# Designing a nanobody against a DUF4351 protein

The target is a DUF4351 domain-containing protein from Eubacteriales, possibly just one domain of it. The site is mostly helical and mixes hydrophobic side chains with charged and polar ones. Every structure and binding outcome here is computed, not measured.

Target sequence: MCKALEELEERGRQEGRLEGRLQGQIENKLKLIVKKIHKNKSFDQIVDELEEDADVVQPLYDFVLKHIDWGEDEMVQKYLENIE

Starting nanobody: EVQLVESGGGLVQPGGSLRLSCAASGRTLSKSATAWYRQAPGKGRELVAGIVYGGITGYADSVKGRFTISRDNAKNTLYLQMNSLRPEDTAVYYCAATSREGYRVRVFRESSMDYWGQGTLVTVSS

A model of the two together, with the target as the first chain:
């Protein structure tokens, strides 16, 4: 009983740590894309500079363009709230 | 009908490598979060590695630096490259995917996964 609960709690911690690392990576990429768009870089330049596949960059890029008039912190917060 | 079919499991010596594959049909893997889980005998299923919509990856602490998750969008296939294998990596490995599309931060909880493969056994023993 106590062993089973300890195992459940440890699995929850691992899931939370991985989710937090993914959230941090998404936040970092969004902030980088914002800065590159303000420097008038094209989508292809951004993909090359981030060293990511276009499929990885496209949804973040589209979100940034749609909301380019938001503050950077607000954009990140709203993106993370809007991912299903 | 969504199907996930794992392969590549087997018996390997400690320090060895294996590559697991998860072929998907009925759903495009690149549009949602997918992950590898594992279940050792007598334990619950634990997250090993995940890849979100858009291709960002993450790993459990116990496998970071040894395992690599990847996805081949053209083949609609998820992979797990396992290097420097240890006896504690012995488990049935499962491929899983959520039915939801787009980026989701809270998609790697076991309860968030809607589709599961049947599992492939990995045994690490001398």
């Amino acid at each position: 009983m106590c062993k089973a609960l300890e195992e459940l709690e440890e699995r929850g911690r691992q899931e939370g740590r991985l989710e937090g690392r993914l959230q941090g990576q998404i936040e970092n990429k969004l902030k980088l894309i914002v800065k590159k768009i303000h420097k008038n870089k094209s989508f292809d330049q951004i993909v090359d500079e981030l060293e990511e596949d276009a499929d990885v960059v496209q949804p973040l890029y589209d979100f940034v363009l749609k909301h380019i008039d938001w503050g950077e912190d607000e954009m990140v917060q709203k993106y993370l709230e809007n991912i299903e | 009908e969504v199907q996930l079919v794992e392969s590549g499991g087997g018996l390997v010596q400690p320090g060895g490598s294996l590559r697991l594959s998860c072929a998907a049909s009925g759903r495009t893997l690149s549009k949602s979060a997918t992950a590898w889980y594992r279940q050792a005998p007598g334990k619950g299923r634990e997250l090993v590695a995940g890849i979100v919509y858009g291709g960002i990856t993450g790993y459990a602490d116990s496998v970071k630096g040894r395992f690599t998750i990847s996805r081949d969008n053209a083949k609609n296939t998820l992979y797990l490259q396992m290097n420097s294998l240890r006896p504690e990596d012995t488990a049935v490995y499962y491929c899983a995917a959520t039915s939801r599309e787009g980026y989701r931060v809270r998609v790697f909880r076991e309860s968030s996964m809607d589709y599961w493969g049947q599992g492939t056994l990995v045994t690490v023993s001398s």

Numbering is sequential along each chain, and residues belong to the nanobody unless marked as the target's. CDR1, CDR2 and CDR3 are its variable loops. Each mutant is built on, and compared with, the best design so far.

## Y53T+G58N+R104N+E110D

Q: Tyr53 rests on target Pro59, and Glu110 forms a salt bridge with target Arg11. Gly58 grazes target Leu18 and Leu22, and Arg104 target Glu84. What does replacing all four do?

A: Predicted binding is reduced, and the starting design stays. The mutant cannot be placed reliably on the target, so the cause is unclear.

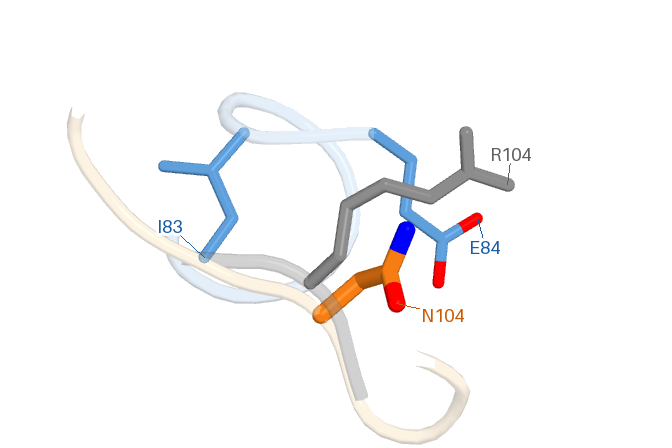
R104N near target Ile83 and Glu84, with the old side chain gray, the new one orange and target residues blue. The close-ups each come from a single predicted structure, whose polar contacts are dashed; the description keeps to bonds found in a majority of the models.

## T57A

Q: Thr57 in CDR2 makes a backbone hydrogen bond to target Gln25. How does alanine compare?

A: The modelled interaction gets stronger, and T57A is kept. The bond survives, Ile56 reaches target Val56, and framework Lys43 and Gly44 meet target Glu7, though Val52, Tyr53 and Glu110 lose contacts. A smaller side chain may let the nanobody settle differently.

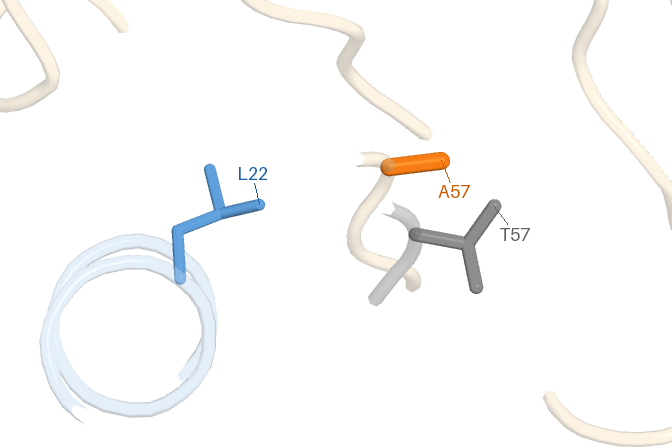
T57A beside target Leu22.

## V52I+A57M+G102N+F108T

Q: Phe108 in CDR3 covers target Leu18, Glu19 and Leu22, while Ala57 bonds to target Gln25. Val52 brushes target Leu22, and Gly102 target Asn82. How do these replacements fare?

A: The mutant scores far below the best design so far, with no dependable placement. Threonine probably cannot cover the leucines as a ring does, but its effect is not isolated.

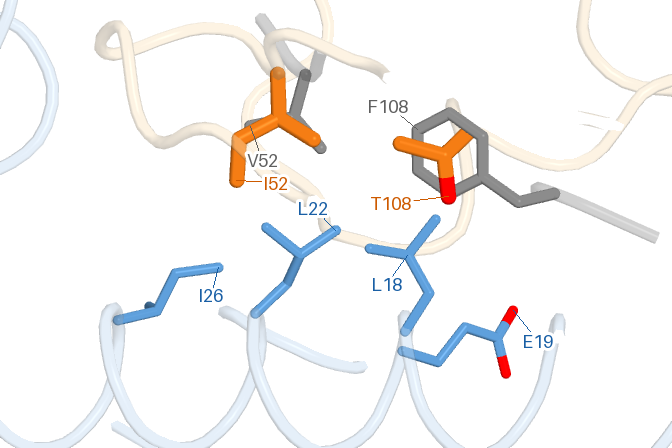
F108T and V52I with target Leu18, Glu19, Leu22 and Ile26.

## I56S

Q: Ile56 in CDR2 lies against target Gln25, Lys29 and Val56. What happens with serine?

A: The replacement is expected to hurt. Ser56 hydrogen-bonds to target Lys29, which apparently does not repay the lost nonpolar packing.

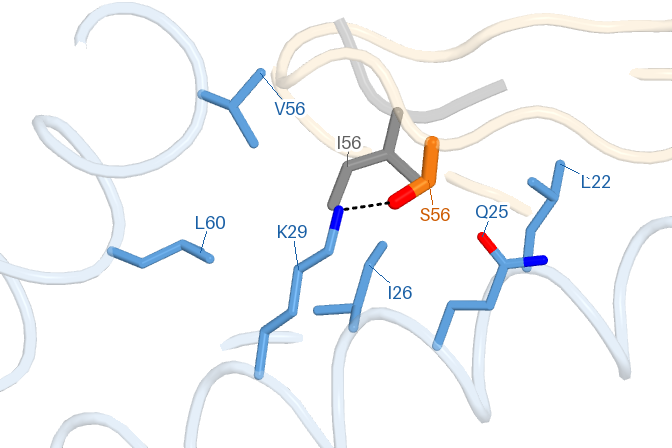
I56S among target Leu22, Gln25, Ile26, Lys29 and Val56.

## I56E+Y59V+Y103I+R104T

Q: Ile56 changes again, now with Tyr59, which has a backbone bond to target Arg21, Tyr103, which contacts target Pro59, Phe63 and Tyr79, and Arg104, which leans on target Asn82. What is the net effect?

A: Predicted binding is essentially unchanged, and nothing is kept. Glu56 packs and forms a salt bridge with target Lys29, Val59 retains the backbone bond, and Thr104 bonds to target Gln23 and Leu80. The gains may offset lost packing at Ile103 and repulsion between Glu56 and target Glu52.

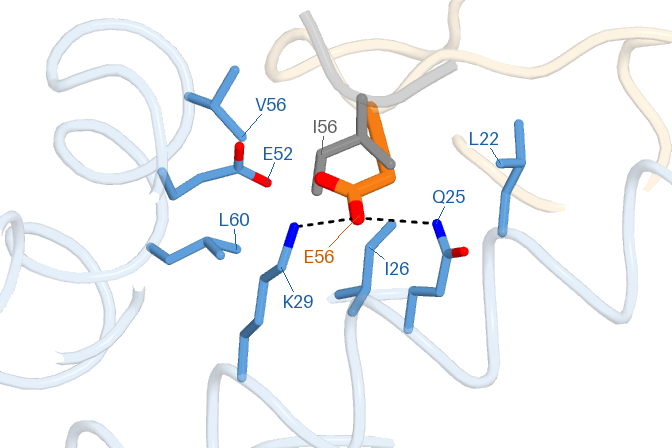
I56E with target Gln25, Ile26, Lys29 and Glu52.

## G50L+Y103I+R104H+F108H

Q: Gly50 in CDR2 just reaches target Leu18, which Phe108 also contacts, while Tyr103 and Arg104 meet target Asn82. What follows when all four change?

A: The modelled interaction gets much weaker, and no clear binding arrangement emerges. Crowding by Leu50 and loss of hydrophobic ring contacts are both plausible causes.

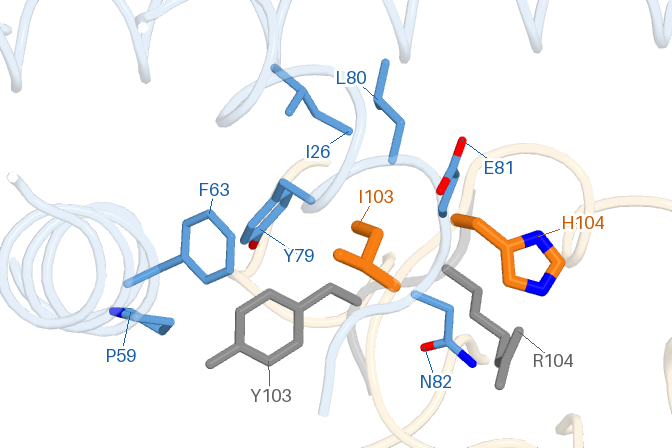
Y103I and R104H near target Pro59, Phe63, Tyr79 and Asn82.

## I56F+G58S+Y59F+Y103K

Q: Ile56 touches target Val56, Gly58 skims target Leu18 and Leu22, Tyr59 bonds to target Arg21, and Tyr103 spans target Pro59, Phe63 and Tyr79. Where does this mutant land?

A: It scores about level with the best design so far and is set aside. Phe56 adds target Ile26 and Leu60, Ser58 sits against the two leucines and bonds to target Arg21, and Phe59 keeps its backbone bond. Lys103 gives up target Pro59 and Phe63, perhaps cancelling the gains.

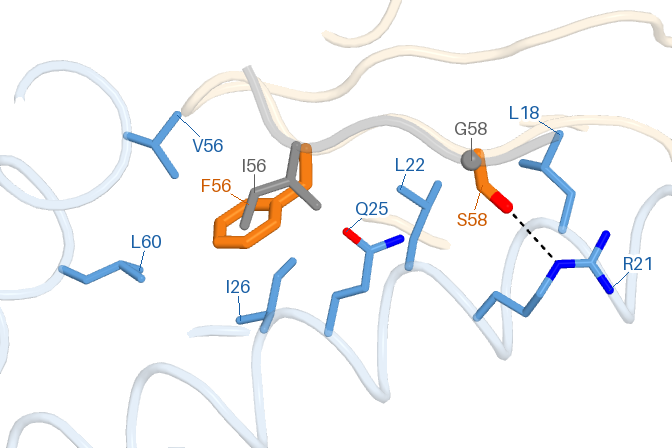
I56F and G58S with target Leu18, Arg21, Leu22, Ile26 and Leu60.

## G54S+S99R+Y103L+V107Y

Q: Gly54 lightly touches target Asp55, Val56 and Pro59, Ser99 has no lasting contact, Tyr103 lies on target Phe63 and Tyr79, and Val107 has a backbone bond to target Glu19. What comes of replacing them?

A: Predicted binding is reduced. Leu103 loses the ring's packing and Tyr107 loses the bond, while Ser54 and Arg99 add nothing firm. Either loss could be responsible.

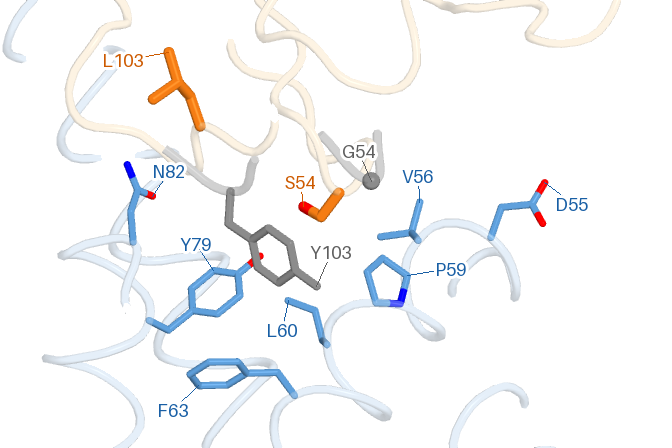
Y103L and G54S near target Asp55, Pro59, Phe63, Tyr79 and Asn82.

## G50A

Q: Gly50 makes only glancing contact with target Leu18. What does an added methyl group do?

A: It is expected to hurt. Ala50 gains no packing, and Ala60, Asp61 and Phe108 lose contacts. Like the Leu50 mutant, this suggests there is little room here.

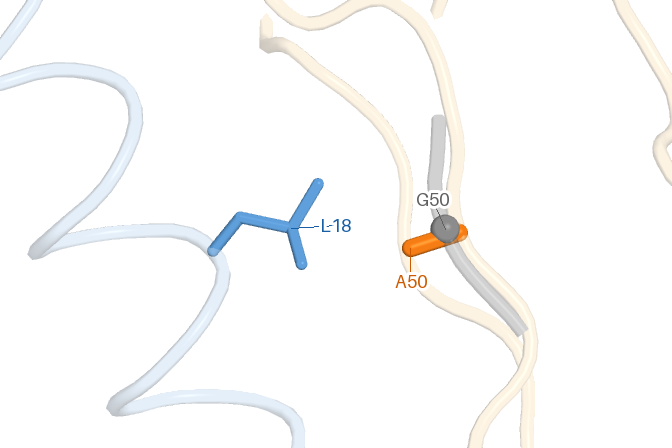
G50A beside target Leu18.

## Y53A+V107N

Q: Tyr53 now only grazes target Pro59, and Val107 in CDR3 has its backbone bond to target Glu19. How do alanine and asparagine fare?

A: Predicted binding is improved, and both are carried forward. Ala53 has no stable contact, Asn107 keeps the bond, and Glu110 regains its salt bridge with target Arg11. Shedding an underused ring may ease the fit, but neither replacement is tested alone.

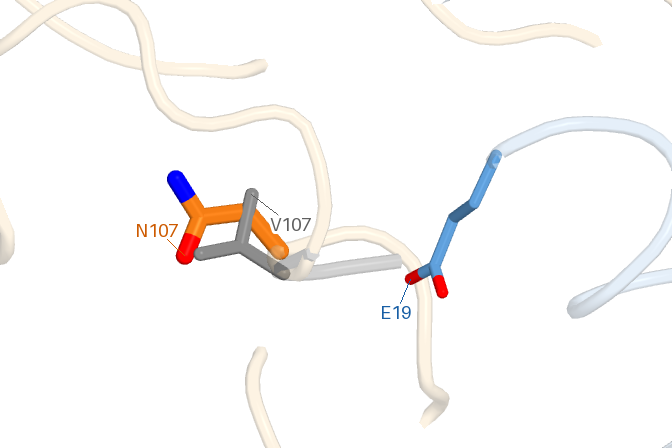
V107N beside target Glu19.

## K31R+G54V+T98N+S99A

Q: Lys31 in CDR1 and Thr98 and Ser99 in CDR3 lack persistent contacts, while Gly54 in CDR2 brushes target Pro59. What do these replacements bring?

A: The mutant scores above the best design so far and takes its place. Only Val54 engages directly, against target Pro59. Tyr103 trades target Pro59 and Tyr79 for target Ile26 and Leu80. Better hydrophobic packing is a plausible reason, though the credit belongs to the set.

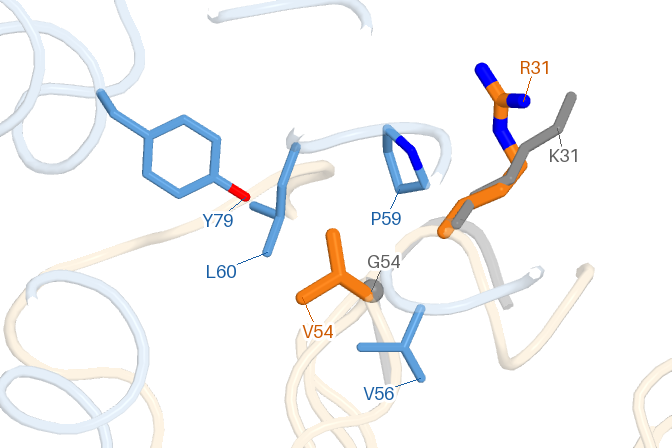
G54V and K31R, with target Val56, Pro59, Leu60 and Tyr79.

## E101T+G102N+F108N+R109Y

Q: Glu101 and Gly102 skim target Asn82, Phe108 covers target Leu18 and Leu22, and Arg109 pairs with target Glu19. How does this altered CDR3 perform?

A: Predicted binding is sharply reduced, and the nanobody's position becomes uncertain. Removing a hydrophobic anchor and its neighboring salt bridge together is the likely cause.

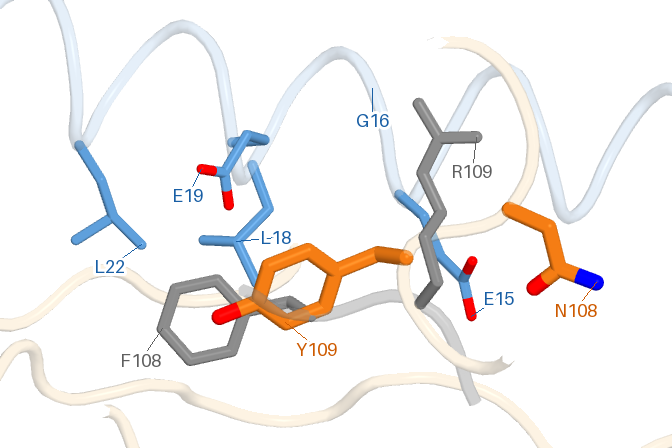
R109Y and F108N with target Glu15, Leu18, Glu19 and Leu22.

## V54K+Y59L

Q: Val54 sits against target Pro59, and Tyr59 has a backbone bond to target Arg21. What happens with lysine and leucine?

A: The modelled interaction gets far weaker, and the nanobody shifts. Leu59 keeps the bond, but Lys54 merely grazes target Glu51 and Glu52, and Ile56, Tyr103 and Phe108 lose contacts. Since earlier mutants tolerate changes at position 59, a charge in a nonpolar spot at 54 is the likelier cause.

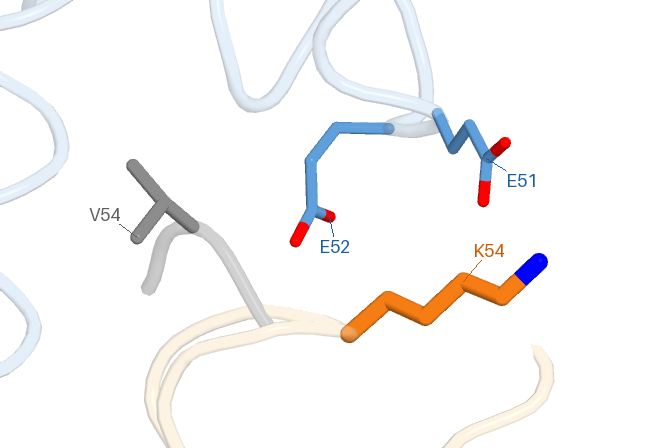
V54K near target Glu51 and Glu52, with the old binder laid onto the new pose.

## G102L

Q: Gly102 in CDR3 lies at the edge of target Asn82. How does leucine compare?

A: It scores below the best design so far. Leu102 adds no firm contact, and Tyr103 loses target Ile26. The loop may need glycine's flexibility to position that ring.

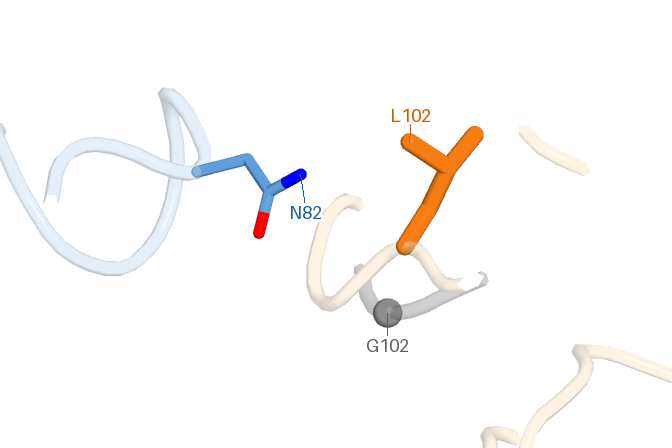
G102L beside target Asn82.

## Y103F

Q: Tyr103 rests against target Ile26 and Leu80. What does removing its hydroxyl do?

A: Predicted binding is reduced. Phe103 keeps both contacts and adds target Gln23, so the contacts do not explain the result.

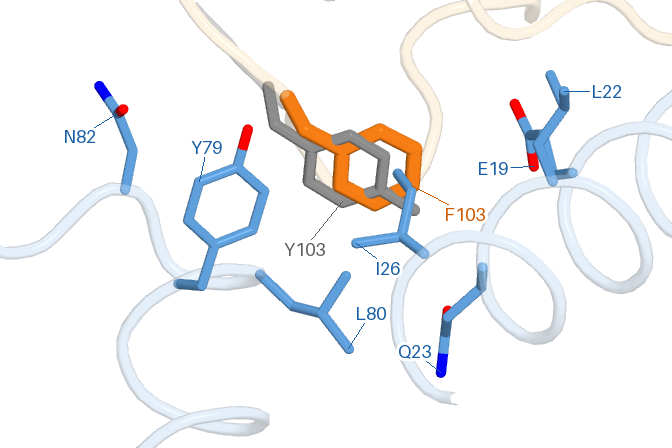
Y103F among target Gln23, Ile26, Tyr79 and Leu80.

## G58W+R104Q

Q: Gly58 lightly touches target Leu18 and Leu22, as Arg104 does target Asn82. What do tryptophan and glutamine change?

A: They are expected to hurt badly, and no trustworthy complex forms. With serine tolerated in an earlier combination, position 58 may simply lack space for tryptophan, although R104Q could contribute.

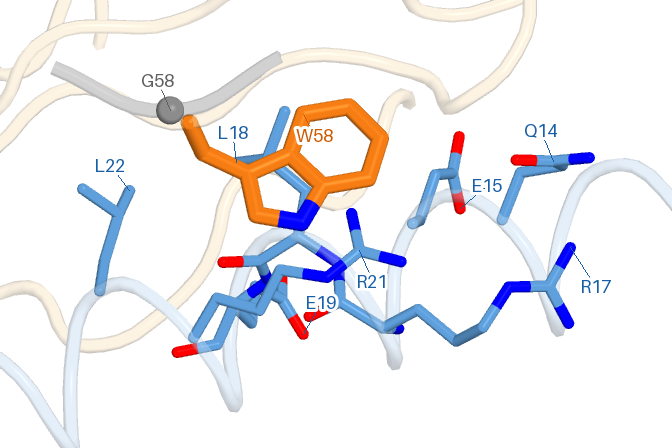
G58W laid onto the earlier design's pose, near target Leu18, Arg21 and Leu22.

## R109Y

Q: Arg109 lies along target Glu15 and Glu19, forming a salt bridge with the latter. How does tyrosine do on its own?

A: The modelled interaction gets weaker. Tyr109 still touches both glutamates but loses the salt bridge and a backbone bond, while Asn107 gains a bond to target Glu19. This acidic patch appears to prefer a positive partner.

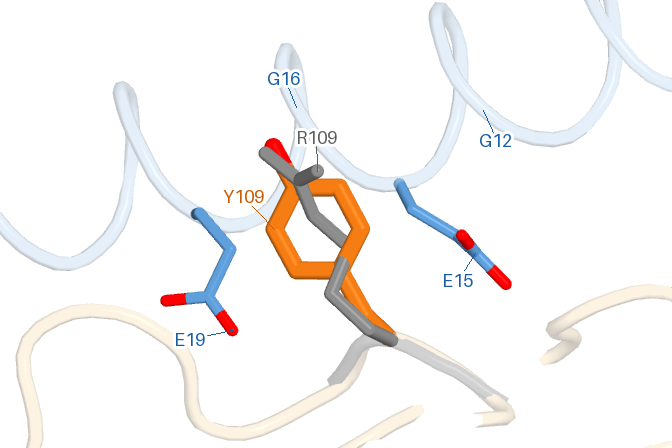
R109Y with target Gly12, Glu15, Gly16 and Glu19.

## K31R+Y53A+G54V+T57A+T98N+S99A+V107N

The best design overall carries these replacements. Its predicted binding is greatly improved over the start, with moderate confidence in the modelled interface.

Final nanobody: EVQLVESGGGLVQPGGSLRLSCAASGRTLSRSATAWYRQAPGKGRELVAGIVAVGIAGYADSVKGRFTISRDNAKNTLYLQMNSLRPEDTAVYYCAANAREGYRVRNFRESSMDYWGQGTLVTVSS

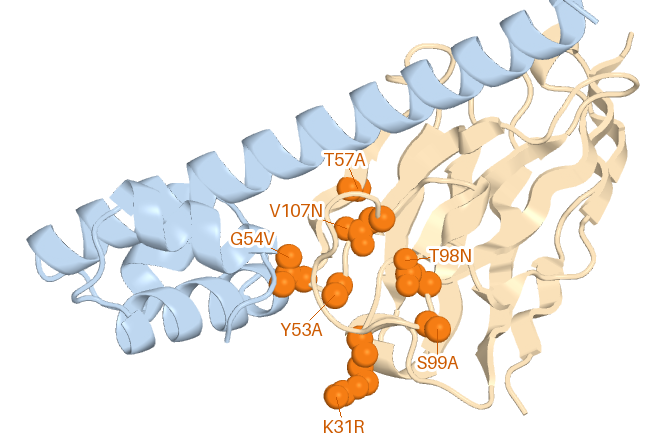
The final complex, with the target pale blue, the binder pale orange and side chains that differ from the start as orange spheres.

## What this target wants from a binder

The predictions favor a hydrophobic center: Phe108 on target Leu18 and Leu22, Tyr103 on target Ile26 and Leu80, nonpolar Val54 on target Pro59, and a side chain at 56 large enough to pack along target Gln25 and Lys29. Complementary charges flank it, with Arg109 facing target Glu19 and framework Asp61 facing target Arg17 and Arg21. Framework residues 44 to 47 add further contacts, and the backbone bond at 59 survives with several side chains.

They also favor small residues nearby: glycine at 50 and 102, alanine at 57, and glycine or serine at 58. Avoid serine at 56, phenylalanine at 103 and loss of the charge at 109. On the less direct evidence of combined replacements, also avoid bulk at 58, lysine at 54 and polar residues at 108.